# Substitutions in a helical minibinder against a Pedobacter CHRD domain-containing protein

Target, a CHRD domain-containing protein from Pedobacter: MKTLKTIFAVVLTTTFLFTGCKKDKDEVEPDNNKNNYTYLDVTTKITSGKSLVATVVGVNTLSVVLTGEGTSKWIQLYFYIMGTIPTGSFVYLPNIDPRYNPTLHFTGGTINLDIASAHDLTSGTLNISKDGDNYTISLDGKTSRGSVKATYVGKITPQ

Starting binder, 70 residues: SSEELERIRRELKREVEEAGEVYDEKFEEFLESLGDSPAEIRRRFADALKAFVRLQLYSWLLGVVEEALQ

Predicted complex (target, then binder):
């Protein structure tokens, strides 16, 4: 009869593995034009990479969050049925599509211009490679409003 | 500046509240779909999962900003 909302609060697991509490000061300096995204003719510098894992009813979704200058701009990319950052070439496919394959697809993303101004990807290609602790990410995608291109070279720290 | 961080905090609080309401709605729709076709169940679960991912991100960012304001 009454909606039981409290069940949802228990699924939040501490699946984040934080290894090494030492602050790394040896971060690669932004390398010329490598760490930015361009959307709606605005280029925003990417200053950090983070990852988060959301688990609902035992199903993981991995987010990679590339934060722009300040705390109000970011790109979030997400992978369905994924608990660690994958490497490879990925094409957008909604996770409702039964052809979704986590080795070939990513399931979405949002491009935030400000806190209350997020736009969803409707298509795109995403490449992720890793060399040691550094990832190289390139996104070429679209929202209903236009194209977004992003590149990032650096660490992606699990949260 | 602390004034900008306070603006961001207020906006993040609003987004967390809204994302929480959307998640509750989508998860409820998912639960109601458990007697429907597999395609419908998958669709409702995907909506709930997307909403939770959004809620988690905003909640995490709000925590970061609140810690910075201490």
């Amino acid at each position: 009869m009454k909606t039981l909302k409290t069940i949802f609060a228990v699924v939040l697991t501490t699946t984040f593995l934080f290894t090494g509490c030492k602050k790394d000061k040896d971060e690669v300096e932004p390398d010329n034009n490598k760490n930015n995204y361009t959307y709606l003719d605005v280029t925003t510098k990417i200053t950090s990479g983070k990852s988060l894992v959301a688990t609902v009813v035992g199903v993981n979704t991995l987010s990679v969050v590339l934060t722009g200058e300040g705390t109000s701009k970011w790109i979030q990319l997400y992978f369905y049925i994924m608990g660690t950052i994958p490497t490879g070439s990925f094409v957008y496919l909604p996770n409702i599509d039964p052809r979704y394959n986590p080795t070939l697809h990513f399931t979405g993303g949002t491009i935030n211009l400000d806190i209350a101004s997020a736009h969803d990807l409707t298509s795109g290609t995403l490449n992720i490679s890793k060399d040691g602790d550094n990832y190289t990410i390139s996104l070429d995608g679209k929202t209903s409003r236009g194209s977004v291109k992003a590149t990032y070279v650096g660490k992606i720290t699990p949260q | 500046s602390s004034e900008e961080l306070e603006r961001i905090r207020r906006e993040l609080k609003r987004e967390v509240e809204e994302a929480g309401e959307v998640y509750d709605e989508k998860f409820e729709e998912f639960l109601e779909s458990l007697g429907d076709s597999p395609a419908e169940i998958r669709r409702r679960f995907a909506d709930a999962l997307k909403a939770f991912v959004r809620l988690q991100l905003y909640s995490w960012l709000l925590g970061v900003v609140e810690e910075a304001l201490q």

In the starting model, the binder's second helix lay across target strands bearing L52, A54, V56, T61, V65, W74 and Y80, while its first helix reached the loop residues S72, I115 and A116. The structures were computed, and every effect on binding came from a prediction model's assessment of the interface, with nothing measured. Each mutant was compared with the incumbent, the best design up to that point. Substitutions always refer to the binder.

## I8→E, E11→F, F27→L, G63→K

On helix 1, I8 touched target S72 and I115, E11 lay against I115 near the like-charged D114, and F27 touched F8 and V57. G63, on helix 2, had no steady partner.

This mutant was predicted to boost binding and became the incumbent. E8 hydrogen-bonded to target S72, and F11 covered I115 and A116. Neither L27 nor K63 held a contact, and the salt bridges to target D114 and D120 disappeared. Replacing a repelled carboxylate with a ring suited to the nonpolar loop plausibly helped, though no substitution was tested alone.

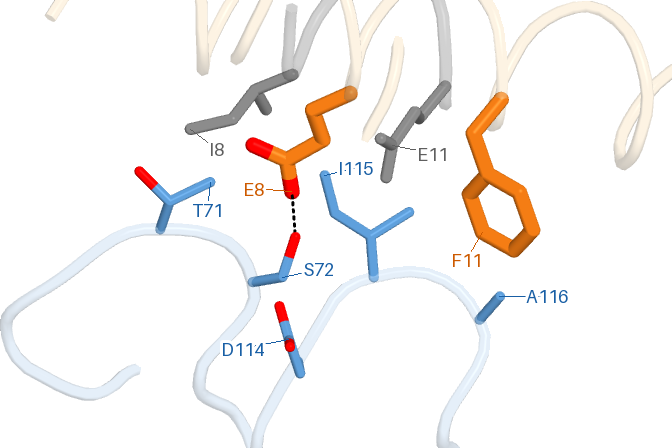
I8→E and E11→F by target S72, D114, I115 and A116, with old side chains gray, new ones orange and target residues blue. Throughout, dashed lines are the polar contacts of just the one model drawn; the text goes by what most predictions agree on, which may be fewer bonds.

## E4→Q, Q56→M, L57→V

E4 hydrogen-bonded to target T71, Q56 bonded to the backbone of target V53, and L57 rested on target V65, W74 and Q76.

The combination was predicted to diminish binding sharply, and was dropped. No reliable bound structure emerged. The shorter valine may have failed to reach leucine's partners, but the other substitutions could also have contributed.

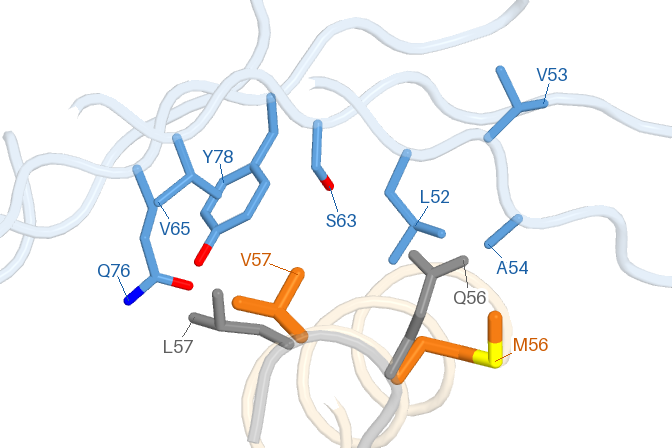
L57→V and Q56→M near target V53, A54, V65 and Q76.

## F45→M, V53→L, L55→E

F45 spanned target V56, V57, V59 and Y80. The binder's V53 sat on target T61, and L55 made no lasting contact.

These substitutions were predicted to be very harmful, so the incumbent stayed. M45 kept only target V56 and V59, and E55 found no partner. L53 reached target L52, A54, T61, S63 and Y78, but the binder shifted and E8 lost S72. The larger leucine may have pushed the helix out of position despite touching more of the sheet.

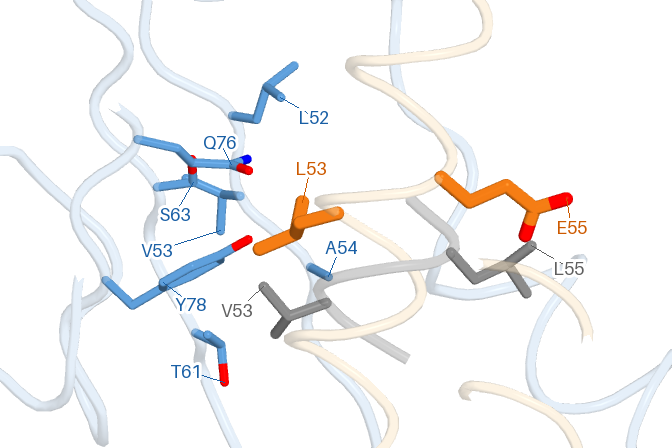
V53→L and L55→E by target L52, A54, T61, S63 and Y78.

## D24→L, K50→H, F52→W

D24 had no stable contact, the binder's K50 grazed target Y78 and D120, and F52 lay over target A54 and V56.

Predicted binding fell steeply, and the mutant was discarded without yielding a trustworthy complex. Tryptophan may have been too bulky for that stretch of strand, although its effect was not isolated.

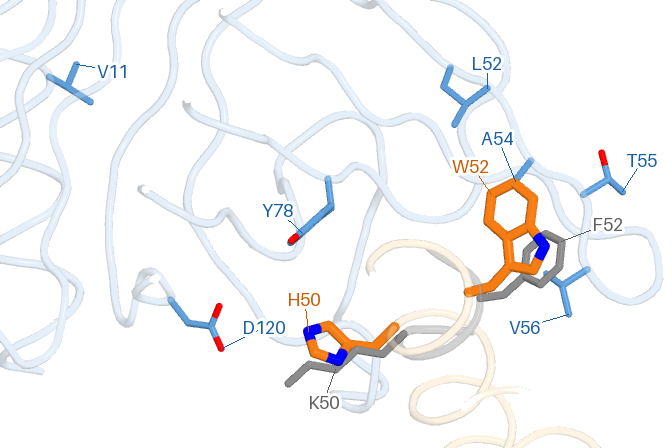
F52→W and K50→H near target A54, V56, Y78 and D120.

## Q56→T, W60→Y

Besides its backbone hydrogen bond, Q56 touched target A54. W60 lay against target K50, L52, V65 and Q159, hydrogen-bonding to the last.

The pair was predicted to be helpful and was carried forward. T56 packed against target L52 and A54, while Y60 kept K50, L52 and Q159. Binder Y23 also picked up target V56, and F52 added T55. Both hydrogen bonds were gone, so the smaller side chains perhaps helped by letting the helix settle more snugly.

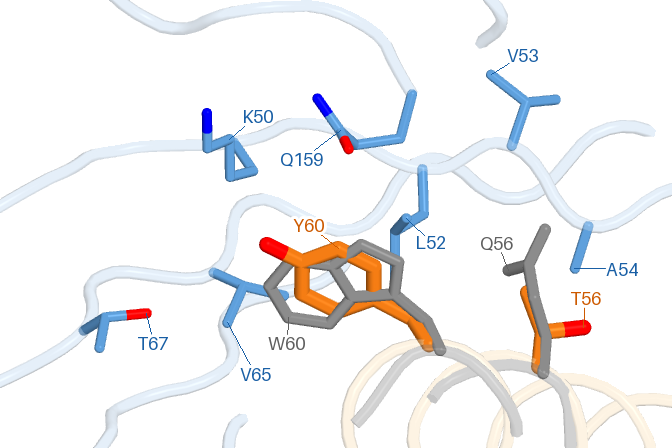
W60→Y and Q56→T by target K50, L52, A54 and Q159.

## E4→Y, F11→L, F45→A, L57→E

E4 bonded to target T71, and F11 covered I115 and A116. F45 lay on the patch around target V56, and L57 on the one around W74.

Together these were predicted to diminish binding greatly, and none was kept. The model could not place the binder with confidence. Shrinking two aromatic residues and putting a charge against a largely nonpolar patch offered several possible causes.

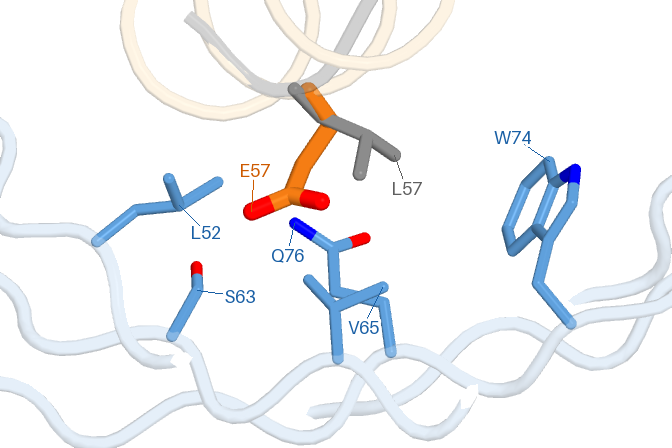
L57→E, overlaid near target V65, W74 and Q76.

## F11→I, T56→V, L61→Y

F11 contacted target I115 and A116, T56 contacted L52 and A54, and L61 leaned on W74.

The prediction was a large loss of binding, leaving the incumbent in place. I11 kept the same partners, and Y61 touched target V65 and W74 and hydrogen-bonded to T67. However, the binder moved, and its V56 met target F16 instead of the strand. Accommodating the longer tyrosine may have disturbed the fit.

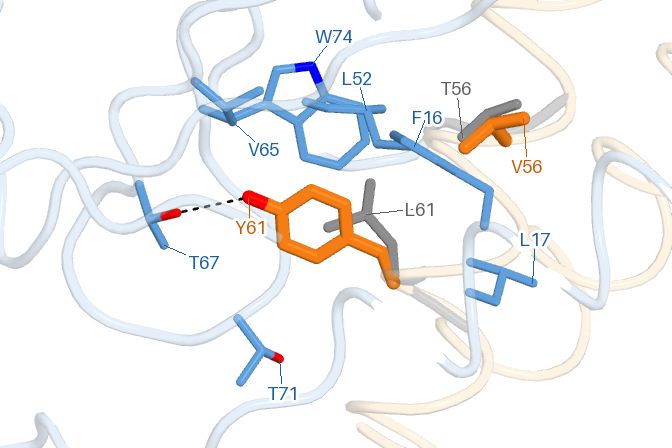
L61→Y and T56→V with target F16, L52, V65, T67 and W74.

## R7→L, L49→I, L57→V, Y60→N

R7 touched target I115, and L49 touched V56 and Y80. Further along helix 2, L57 sat by target W74, and Y60 lay on target K50, L52 and Q159.

This set was predicted to be severely harmful and was rejected. It gave no dependable binding geometry. L57→V had now appeared in two such mutants, which cast suspicion on it, although losing the Y60 ring could also have mattered.

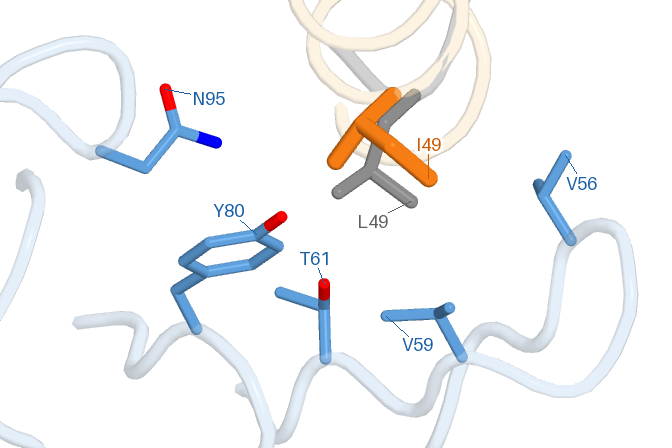
L49→I, overlaid near target V56, T61 and Y80.

## F11→Y, F45→V

F11 rested on the target's I115–A116 loop, and F45 on V56, V57, V59 and Y80.

The mutant was predicted to bind much more weakly and went no further. Y11 retained both loop contacts, whereas V45 reached only target V57. Valine's short reach and modest helix propensity were possible causes, as was the cost of placing tyrosine's hydroxyl near a nonpolar surface.

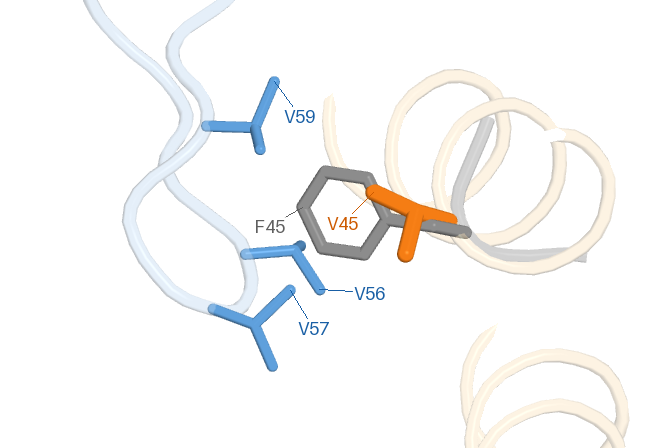
F45→V beside target V56, V57 and V59.

## F45→L, A46→S, L49→T

All three sat on helix 2. F45 covered the target's valine cluster and Y80, A46 brushed N95, and L49 touched V56 and Y80.

The trio was predicted to boost binding and became the new incumbent. S46 hydrogen-bonded to target N95 and packed against I96, T49 kept Y80, and binder F30 gained target V57. L45 only skimmed the old phenylalanine's partners, so extensive packing there was apparently dispensable. Small polar residues may have suited the edge by N95 and Y80, but the credit could not be divided.

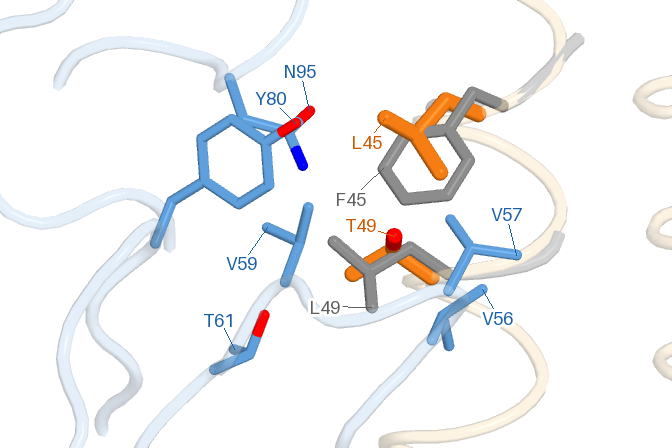
F45→L and L49→T by target V56, V57, V59, Y80 and N95.

## Y23→F, L31→R, V65→A

Y23 touched target V56. The binder's L31 and V65 had no persistent target partners.

These were predicted to be harmless but brought no gain, so they were not adopted. F23 still touched target V56, suggesting that the ring sufficed without its hydroxyl, and R31 and A65 remained unengaged. E4 traded its hydrogen bond to target T71 for simple packing.

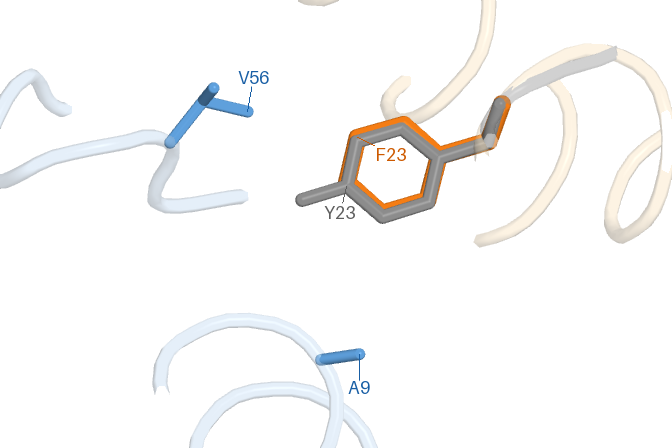
Y23→F beside target A9 and V56.

## F11→Y, F30→K

Both rings belonged to helix 1, with F11 on target I115 and A116 and F30 on V57.

The pair was predicted to diminish binding heavily and was set aside. Y11 held only target A116, K30 made no steady contact, and E4 lost its bond to T71. Lysine was probably a poor cover for valine, though F11→Y had also featured in an earlier large predicted loss.

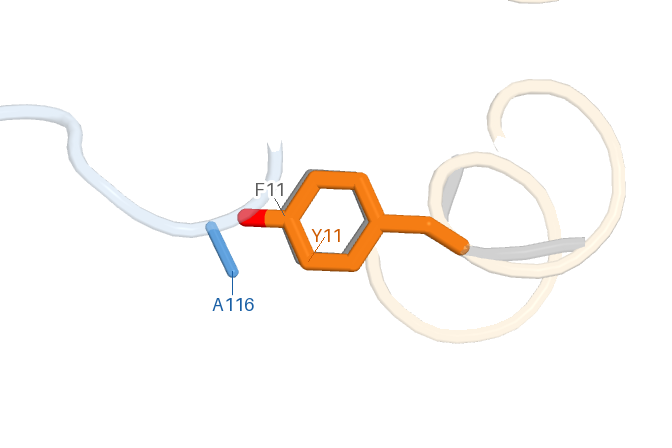
F11→Y next to target A116.

## Y23→F, L31→R

This mutant left the binder's V65 intact while again changing Y23, which touched target V56, and the unengaged L31.

Predicted binding was essentially unchanged, and the incumbent stood. F23 kept target V56, R31 found no partner, and S46 lost its packing on I96. The similar result with and without V65→A suggested that this substitution mattered little.

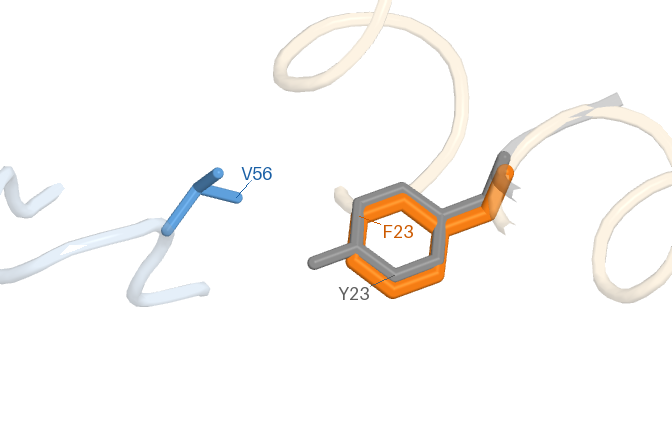
Y23→F against target V56.

## R42→H, V53→T, Y60→R

R42 lay along target I96 and P98, the binder's V53 on T61 and Y78, and Y60 on target K50, L52 and Q159.

The substitutions were predicted to be highly harmful and were abandoned. No credible complex was obtained. Arginine next to target K50 might have been repelled, while threonine would have made a central packing position more polar.

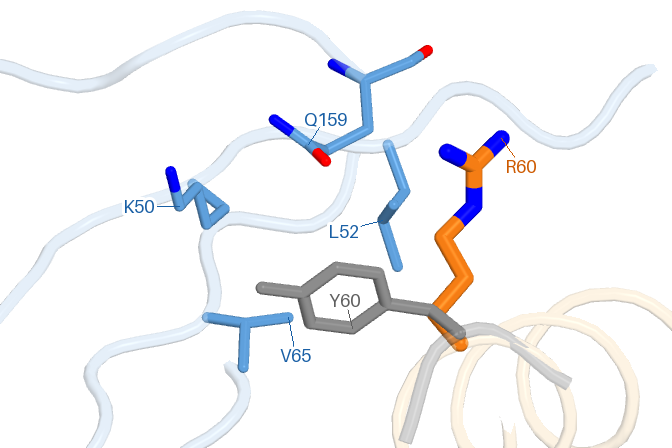
Y60→R, overlaid near target K50, L52 and Q159.

## F52→A, T56→S

F52 stretched over target A54, T55 and V56, and T56 touched target L52.

Trimming both was predicted to be harmless, with no advantage to displace the incumbent. A52 and S56 made only glancing contacts, but L45 gained target V56 and T49 gained T61. Those neighbors may have compensated. The ring at position 52 therefore looked less important than its contacts implied.

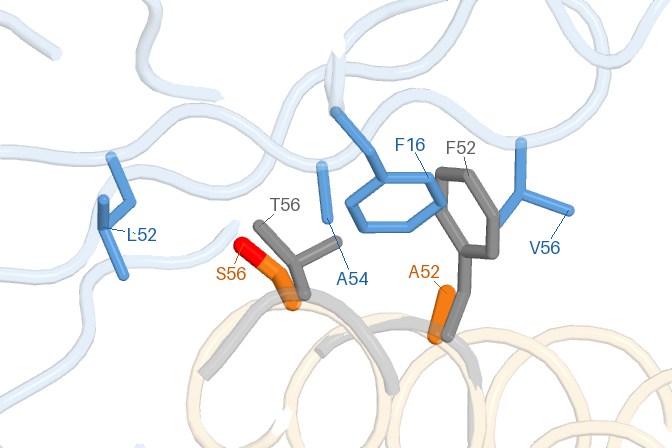
F52→A and T56→S by target L52, A54 and V56.

## E8→R, L57→N

E8 hydrogen-bonded to target S72 and touched I115. L57 packed against target V65, W74 and Q76.

This mutant was predicted to diminish binding and was not retained. The binder shifted, with R8 bonding to the backbone of target S72 and packing on S72, W74 and I115. N57 bonded to target S63 but lost leucine's packing, which the new polar contacts probably could not repay.

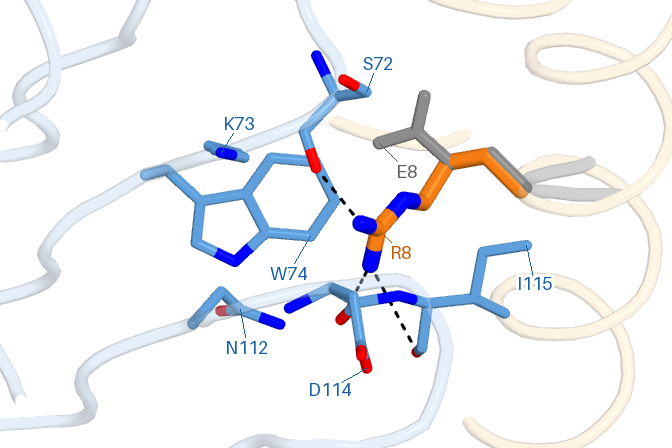
E8→R with target S72, W74 and I115.

## R7→H, Y23→E, Y58→W

R7 rested on target I115, Y23 on V56, and Y58 on W74.

A major drop in binding was predicted, and the incumbent remained. The binder's placement was too uncertain to read contacts from. Glutamate would have suited target V56 less well than either ring tried at position 23, and tryptophan might have crowded W74.

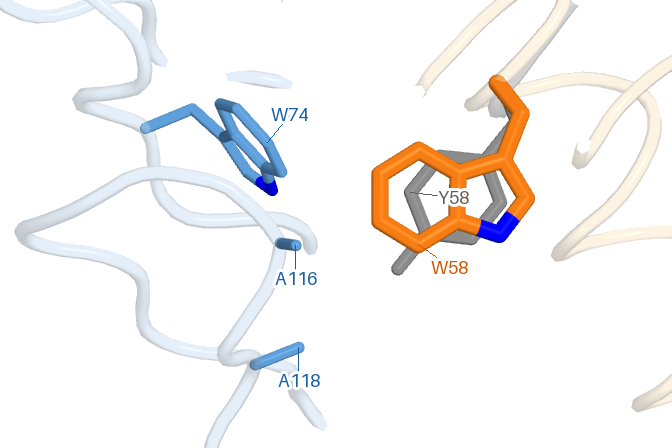
Y58→W near target W74, A116 and A118.

## Y23→R, A48→L, V53→A, Y58→A

Y23 touched target V56, which A48 just brushed. The binder's V53 lay on target T61 and Y78, and Y58 on W74.

The set was predicted to be strongly harmful and was turned down. Again there was no convincing bound model. The alanines would have removed packing surface and the arginine would have put charge by a valine, but no single cause could be identified.

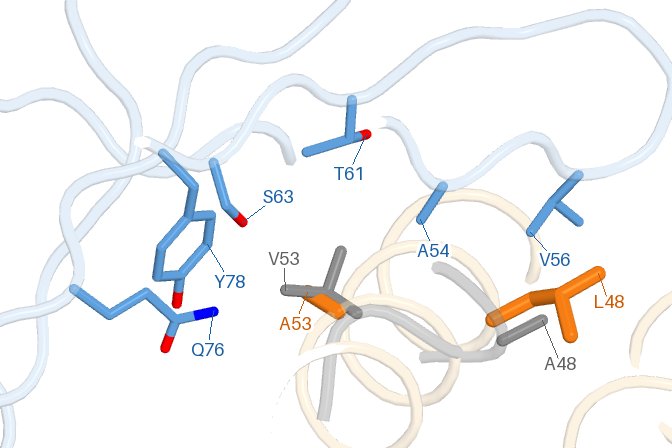
V53→A and A48→L, overlaid near target V56, T61 and Y78.

## F11→E, L27→W

F11 covered target I115 and A116, while L27 lay at the fringe of V56 and V57.

The pair was predicted to diminish binding substantially and was not kept. W27 gained target V57, but E11 lost A116 and sat near D114, restoring the starting design's like-charge pairing. Binder Y23 and T49 also lost their partners. Repulsion was a likely contributor, although W27 could have disturbed its neighbors.

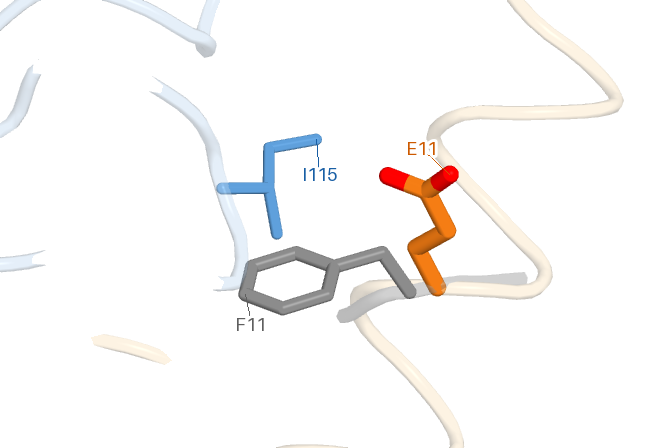
F11→E beside target I115.

## The resulting design and the target's preferences

The best design carried I8→E, E11→F, F27→L, F45→L, A46→S, L49→T, Q56→T, W60→Y and G63→K. It had a confidently modelled interface and was predicted to bind far better than the start.

Final sequence: SSEELERERRFLKREVEEAGEVYDEKLEEFLESLGDSPAEIRRRLSDATKAFVRLTLYSYLLKVVEEALQ

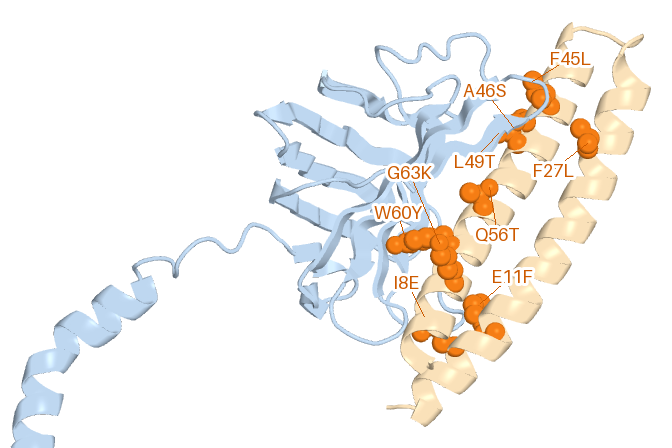
The final complex, with the target pale blue, the binder pale orange and side chains that differ from the start as orange spheres.

The predictions favored a second helix fitted closely to the target's sheet. That meant a compact nonpolar V53 on target T61 and Y78, leucine at 57 on target V65, W74 and Q76, Y58 and L61 against W74, and a tyrosine ring at 60 by target K50 and L52. Small polar S46 and T49 suited the edge at target N95 and Y80, in combination with L45. Binder positions 52 and 56 tolerated smaller side chains.

On helix 1, the predictions favored phenylalanine at 11 over target I115 and A116, a hydrogen-bonding E8 by S72, and rings at 23 and 30 over target V56 and V57.

They disfavored mutants with an acid near target D114, charges against the exposed valines, a shorter or polar residue at 57, or extra bulk at 52, 53, 58 or 61. Because substitutions came in groups, these preferences remained inferences, best supported at binder positions 11 and 57, where every mutant that replaced the phenylalanine or leucine was predicted to bind less well.